Engineer: Which surface of the target, a YbbR-like domain-containing protein from Planctomycetota, does this minibinder cover?

Analyst: Mainly two strands and a short helix, where it pairs backbones and packs against nonpolar side chains. Every structure and binding effect here is computed rather than measured.

Engineer: The target sequence: MPMSVQAKSVRRYLGFPLYLPSDTCVIPVTMDVGMYVEILDVRSYSIKLQQVAFETFEGCTEIKIKSNFDLELGCKVKPTGRVPGDYSCWIDNPKVHLDLSENVSVRKVCVKADNVKVLYVPPGSDIHVANVTVTVIPDS

The starting binder: SPRVRLVYNKDGEEQVFDVELDDDEELVEETFTLNDGTTVTVTITPDKIVMLSENPGVTADLFF

This is the structural model for those sequences.
């Protein structure tokens, strides 16, 4: 039986605050709440890299997260190999502090490709160059 | 296709679970038992990934 009943009263006298005696039986009602994370709109996210400097391409997207706990975001990037280069990723402001107002947390996920030797790449459009993995780590 | 890799480490022992929504599916839901006896549930639809864990030590790699 998960129900427990405990009644305790304390009476203080002679100049201290007087707590009223308790003649009530308190039945504690409990529940378990697990840690919840939701990533919204997962199929709408894409990152298009644009040239920002010599042999350097960069692009970002915003992702939407809901949670009932504080968390930290990380990322990993895995090149497809179709466009050789030095790929890295980052997330701006990766710690997500819980806002109990039910707001969606929005974070920018960015990818950079350095040392891209386009001479060795056949021409094409919308070339799939990398995949990004977002890591969610509870921040406790 | 959206997919999730869950990682749980306890006392030097690592558990890894994978869940993926195949292209012909509208929903997948899997519940995994961690080696501490608690559970993690992952739900994937074309629009979202939801994770519910009884344990705060679970990390997730999200592929989308």
């Amino acid at each position: 039986m998960p129900m427990s009943v405990q009644a305790k009263s304390v009476r203080r006298y002679l100049g201290f605050p007087l707590y009223l005696p308790s003649d009530t039986c308190v039945i504690p009602v409990t529940m378990d709440v697990g840690m919840y994370v939701e990533i919204l709109d997962v199929r709408s996210y894409s990152i298009k890299l644009q040239q920002v400097a010599f042999e350097t391409f960069e692009g970002c997207t915003e992702i939407k997260i809901k949670s009932n706990f504080d968390l930290e975001l990380g990322c990993k990037v895995k090149p497809t190999g179709r466009v050789p280069g030095d790929y890295s990723c980052w997330i701006d402001n990766p710690k997500v502090h819980l806002d109990l107002s039910e707001n969606v947390s929005v974070r920018k996920v960015c990818v950079k490709a350095d040392n891209v030797k386009v001479l060795y790449v056949p021409p094409g459009s919308d070339i799939h160059v990398a995949n990004v993995t977002v890591t969610v780590i509870p921040d406790s | 296709s959206p997919r999730v890799r869950l990682v749980y480490n306890k006392d030097g022992e690592e558990q890894v679970f994978d869940v993926e929504l195949d292209d012909d599916e509208e929903l997948v839901e899997e519940t995994f038992t961690l080696n501490d006896g608690t559970t993690v549930t992952v739900t994937i639809t074309p629009d979202k990934i939801v994770m519910l864990s009884e344990n705060p030590g679970v990390t997730a790699d999200l592929f989308f």

Each trial mutates the best binder so far, the parent sequence. Binder Ile49 packs on target Ile39 and Val42, Met51 on target Val37, and Leu62 on target Ile39, Val134 and Val136. Weaker or stronger with I49M, M51F and L62T?

Analyst: Neither, by prediction, so the parent stays. Met49 loses target Ile39 packing, while Phe51 keeps Val37. Thr62 packs only on Ile39 but adds a hydrogen bond to Val134's backbone, perhaps compensating.

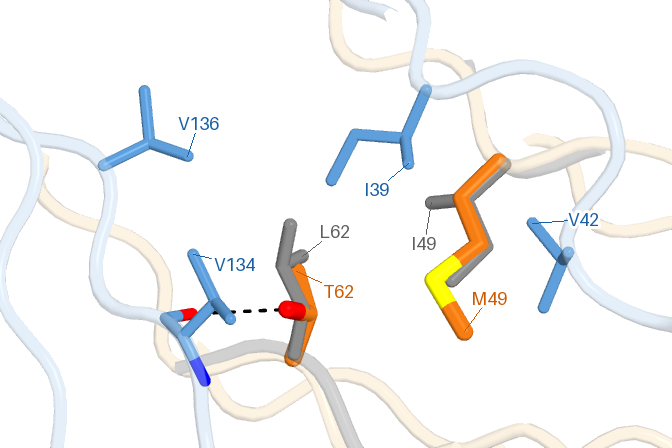
L62T and I49M beside target Ile39, Val42, Val134 and Val136, with old side chains gray, new ones orange and target residues blue. Only one of the repeated predictions is pictured each time, with dashes for its possible hydrogen bonds; the discussion ignores those that don't recur across predictions.

Engineer: Binder Asn55 grazes target Met35, Pro56 packs on it, and Ala60 pairs backbones with target Val136. Should I worry about N55R, P56K and A60G?

Analyst: Yes, binding is predicted to worsen, with no reliable pose. Losing proline and adding glycine may loosen this loop.

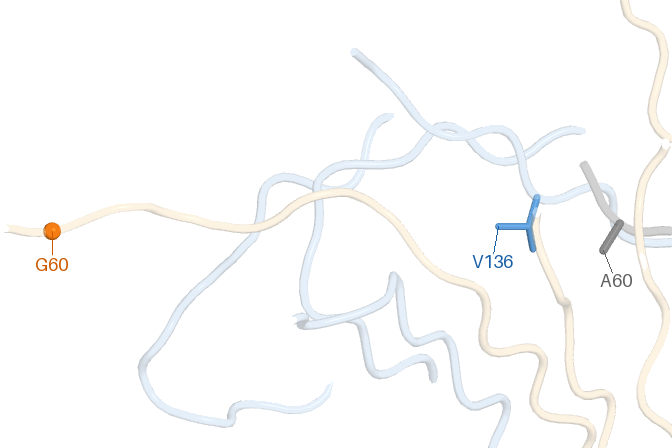
A60G overlaid on the parent pose, near target Val136.

Engineer: Binder Asp22 brushes target Arg43, while Ile49 and Met51 sit on target Ile39, Val42 and Val37. D22E, I49V and M51F would impair recognition. True?

Analyst: Not true; predicted recognition stays steady, and the parent stands. Glu22 makes no lasting contact, Val49 keeps both partners, and Phe51 also reaches target Val136. Both strand positions apparently accept other nonpolar shapes.

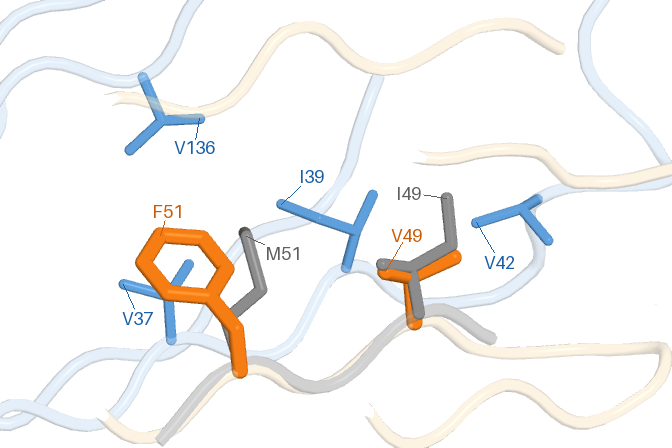
I49V and M51F with target Val37, Ile39, Val42 and Val136.

Engineer: Binder Pro2 packs on target Val42 and Arg43; Lys10 and Leu27 have no steady contact. Would you expect P2K, K10H and L27E to help engagement?

Analyst: No, modelled engagement seems unaffected, so none is kept. Lys2 retains only Val42, binder Asp47 gains a salt bridge to Arg43, and the other two remain off the interface.

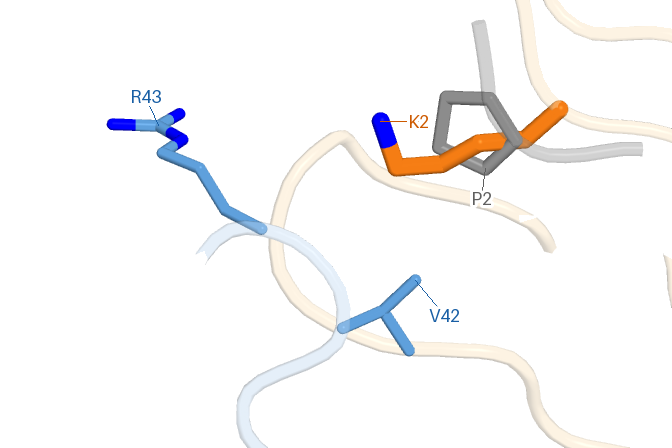
P2K beside target Val42 and Arg43.

Engineer: Binder Ser53 pairs backbones with target Met35, which Pro56 packs against. Is S53V with P56A an upgrade?

Analyst: No, it's a predicted downgrade, without a dependable pose. The turn leaving the binder's strand may need its original shape, though either mutation could be responsible.

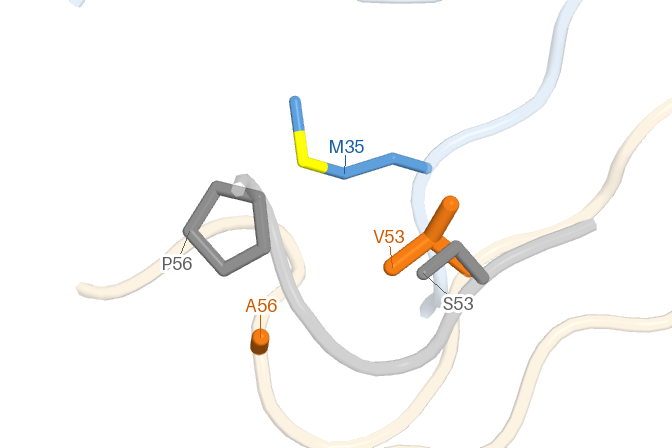
S53V and P56A overlaid on the parent pose, near target Met35.

Engineer: Binder Asn55 skims target Met35, and Ala60 bonds to target Val136's backbone. Weaker or stronger with N55S and A60E?

Analyst: Much weaker, by prediction, and the pose is uncertain. Glutamate may be too large or too charged beside that backbone pairing.

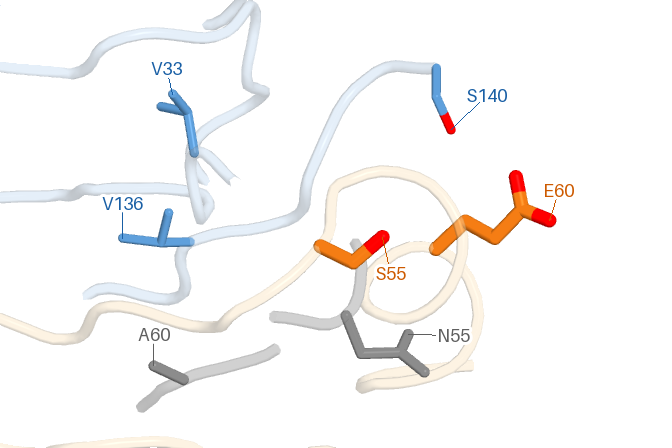
A60E and N55S overlaid on the parent pose, with target Val33, Val136 and Ser140.

Engineer: Binder Lys48 forms a salt bridge with target Glu38, Ile49 covers target Ile39 and Val42, and Ala60 pairs with target Val136. Might K48R, I49T and A60G wreck binding?

Analyst: Yes, predicted binding falls sharply, with no trustworthy pose. Arginine preserves the charge, so I suspect polar threonine on a greasy patch, or glycine's flexibility.

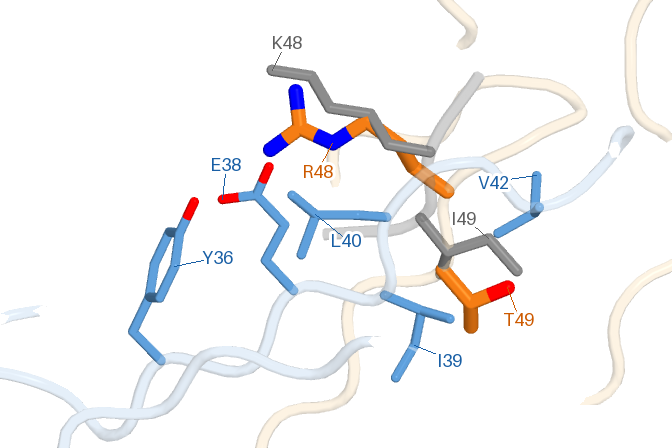
I49T and K48R overlaid on the parent pose, with target Glu38, Ile39 and Val42.

Engineer: Binder Asn9 has no stable contact, and Phe63 rests on target Thr133. N9D with F63Y would impair recognition. True?

Analyst: Not true; computed recognition holds level, and the parent remains. Tyr63 still rests on Thr133, suggesting room for a hydroxyl. Asp9 stays off the interface, and binder Asp47 again bridges to target Arg43.

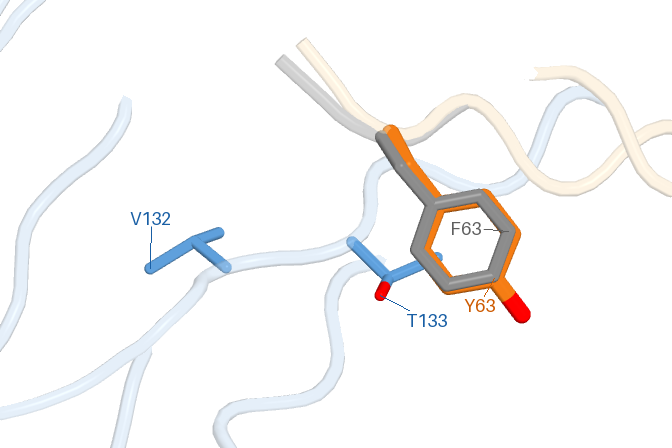
F63Y with target Val132 and Thr133.

Engineer: Binder Lys48 meets target Glu38, and Leu62 lies against target Ile39, Val134 and Val136. Would K48R and L62D help engagement?

Analyst: No, they are predicted to hinder it severely, leaving no convincing pose. Burying aspartate among nonpolar side chains is the likely cost, although Arg48 isn't cleared.

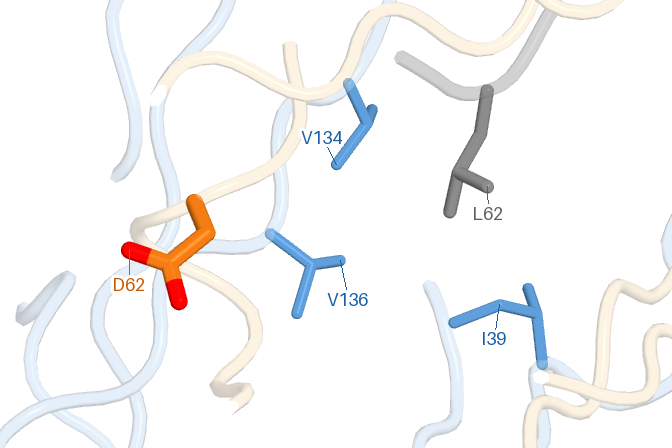
L62D overlaid on the parent pose, among target Ile39, Val134 and Val136.

Engineer: Binder Asp47 makes backbone bonds to target Asp41 and Val42, and Thr59 touches target Ile137. Is D47N with T59I an upgrade?

Analyst: Yes, it's a predicted upgrade, and becomes the parent sequence. The partners are unchanged. Isoleucine may suit nonpolar Ile137 better than threonine does, but the contacts don't settle it.

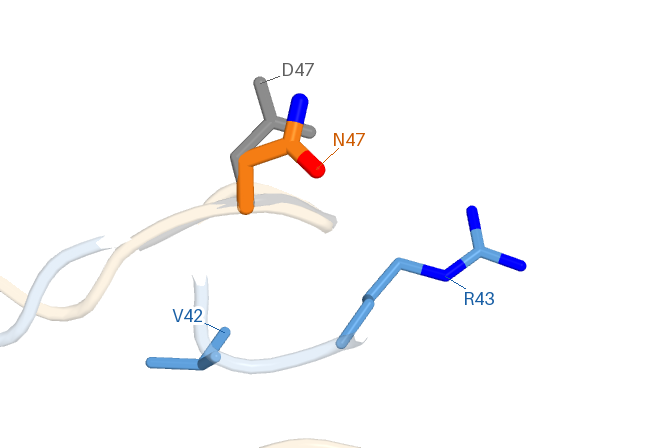
D47N beside target Val42 and Arg43.

Engineer: Binder Asn35 has no steady contact, and Ile49 sits on target Ile39 and Val42. Weaker or stronger with N35S and I49F?

Analyst: Much stronger, by prediction, so both carry forward. Phe49 keeps those partners, and Ser35 stays off the interface. Binder Asn47 gains packing on target Asp41 and hydrogen bonds to the Val42 and Arg43 backbones, while binder Phe64 loses target Ile63. The ring may reseat this end of the interface, but neither mutation is isolated.

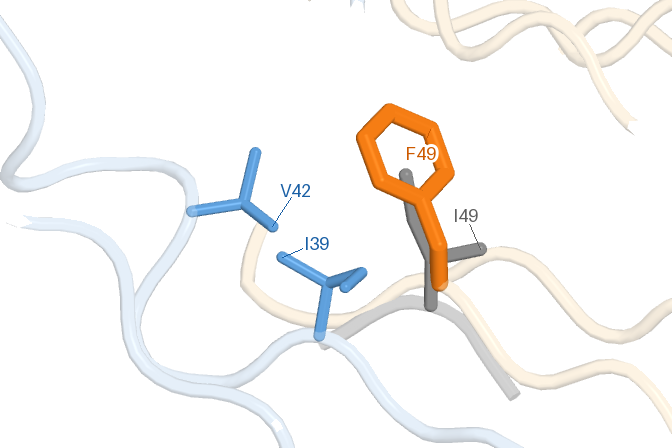
I49F against target Ile39 and Val42.

Engineer: Binder Phe49 and Leu62 share target Ile39, and also touch Val42 and the Val134 strand, respectively. Should F49K with L62N worry me?

Analyst: Yes, binding is predicted to worsen greatly, and no pose is reliable. A charge and an amide probably make poor cover for that hydrophobic patch.

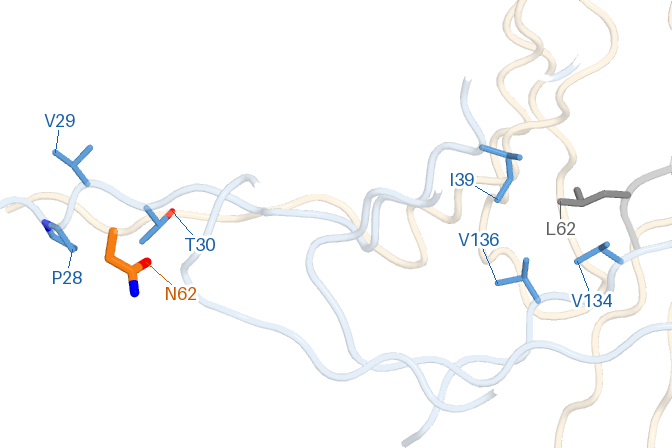
L62N overlaid on the parent pose, near target Ile39, Val134 and Val136.

Engineer: Binder Pro2 now lacks steady contact, Asn47 grips target Asp41 through Arg43, and Phe49 covers target Ile39 and Val42. P2L, N47D and F49I would impair recognition. True?

Analyst: Not true; predicted recognition improves, giving a new parent sequence. Leu2 packs on target Val42, Asp47 forms a salt bridge with Arg43, and Ile49 keeps its partners. The pose shifts, moving binder Ile59 from target Ile137 to Met35, Phe69 and Pro138. That packing may help. With two reversions included, Asn47 and Phe49 are evidently not essential.

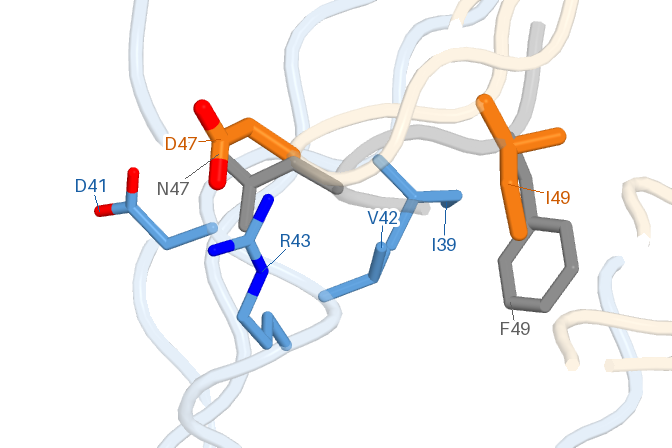
N47D and F49I with target Ile39, Asp41, Val42 and Arg43.

Engineer: Binder Glu54 grazes target Gly34, and Leu62 now packs on target Ile39 and Val136. Would E54A and L62I help engagement?

Analyst: No, they should hinder it in the model. Ala54 still grazes Gly34, but Ile62 loses Ile39, and binder Asp47 loses its salt bridge. Leucine's shape may span the two target strands better.

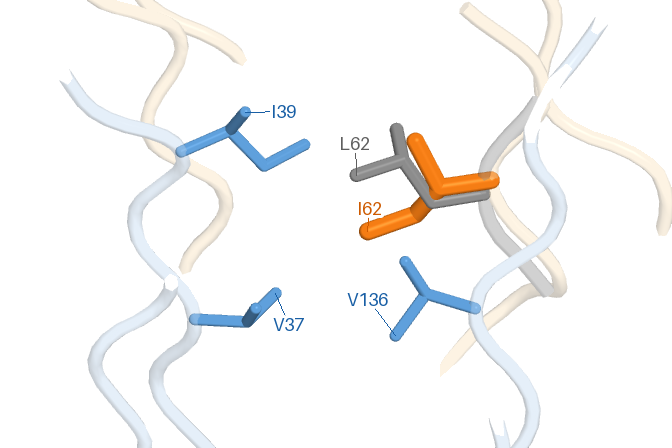
L62I near target Val37, Ile39 and Val136.

Engineer: Binder Pro46 lightly touches target Val42 and Arg43, and Lys48 skims target Glu38 through Leu40, plus Val42. Is P46D with K48W an upgrade?

Analyst: No, it's a large predicted downgrade, with no credible pose. Losing proline or adding bulky tryptophan could distort the neighboring backbone pairing.

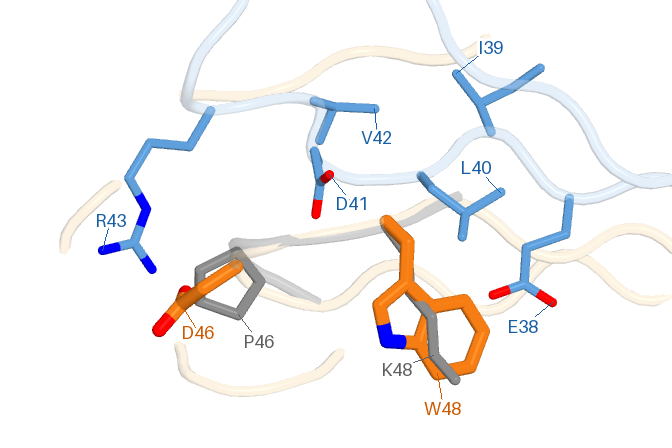
K48W and P46D overlaid on the parent pose, along target Glu38 through Arg43.

Engineer: Binder Leu62 touches target Ile39 and Val136, and Phe64 nestles among target Ile39, Tyr45, Val134 and Val136. Weaker or stronger with L62F and F64V?

Analyst: Far weaker, by prediction. Phe62 keeps its packing, but its backbone bond moves from target Val136 to Val134, and Val64 reaches only Val42. Binder Ile59 slips back to target Ile137. Valine probably underfills the ring's space.

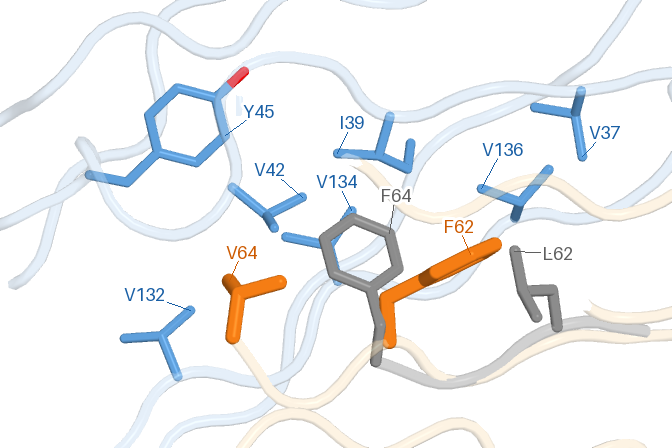
L62F and F64V, with the old binder overlaid on the new pose, near target Ile39, Val42, Tyr45, Val134 and Val136.

Engineer: Binder Asp47 bonds to the target's Asp41 and Val42 backbones and bridges to Arg43; Asn55 brushes target Gly34 and Met35. Should I worry about D47E and N55R?

Analyst: Yes, predicted binding worsens. Glu47 keeps the backbone bonds but loses the salt bridge, perhaps being too long, while Arg55 only grazes the target.

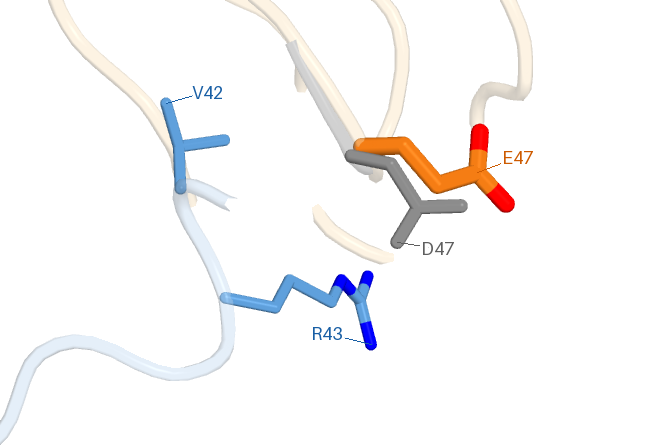
D47E beside target Val42 and Arg43.

Engineer: Which design comes out best?

Analyst: The one carrying P2L, N35S and T59I relative to the start, with far better predicted binding and a confidently modelled interface.

Its sequence: SLRVRLVYNKDGEEQVFDVELDDDEELVEETFTLSDGTTVTVTITPDKIVMLSENPGVIADLFF

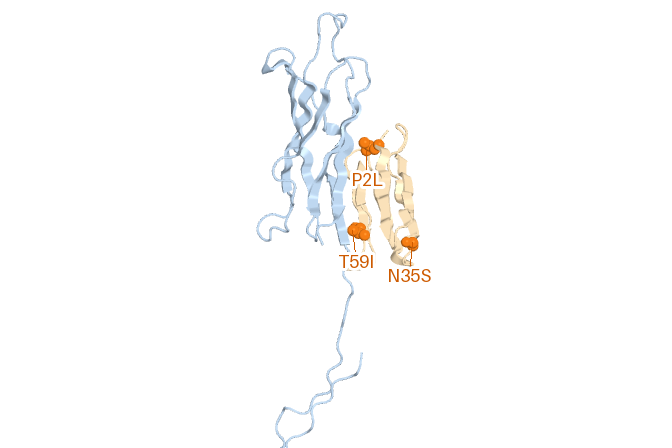
The final complex, target pale blue and binder pale orange, with side chains that differ from the start as orange spheres.

Engineer: What does this target want from a binder?

Analyst: The predictions favor two paired strands: binder Ile49, Met51 and Ser53 along target Ile39, Val37 and Met35, and binder Leu62 and Phe64 along target Val136 and Val134. They favor nonpolar side chains at binder positions 49 and 51, leucine at 62 and an aromatic ring at 64. At the edges, they favor binder Leu2 on target Val42, binder Ile59 against target Met35, Phe69 and Pro138, and a short aspartate or asparagine at binder position 47 near target Arg43.

They disfavor charge at binder positions 49 and 62, though threonine at 62 is tolerated in one combination. Variants replacing binder Pro46, Lys48, Asn55, Pro56 or Ala60 all fare worse too. Since mutations always come in groups, each preference remains an inference.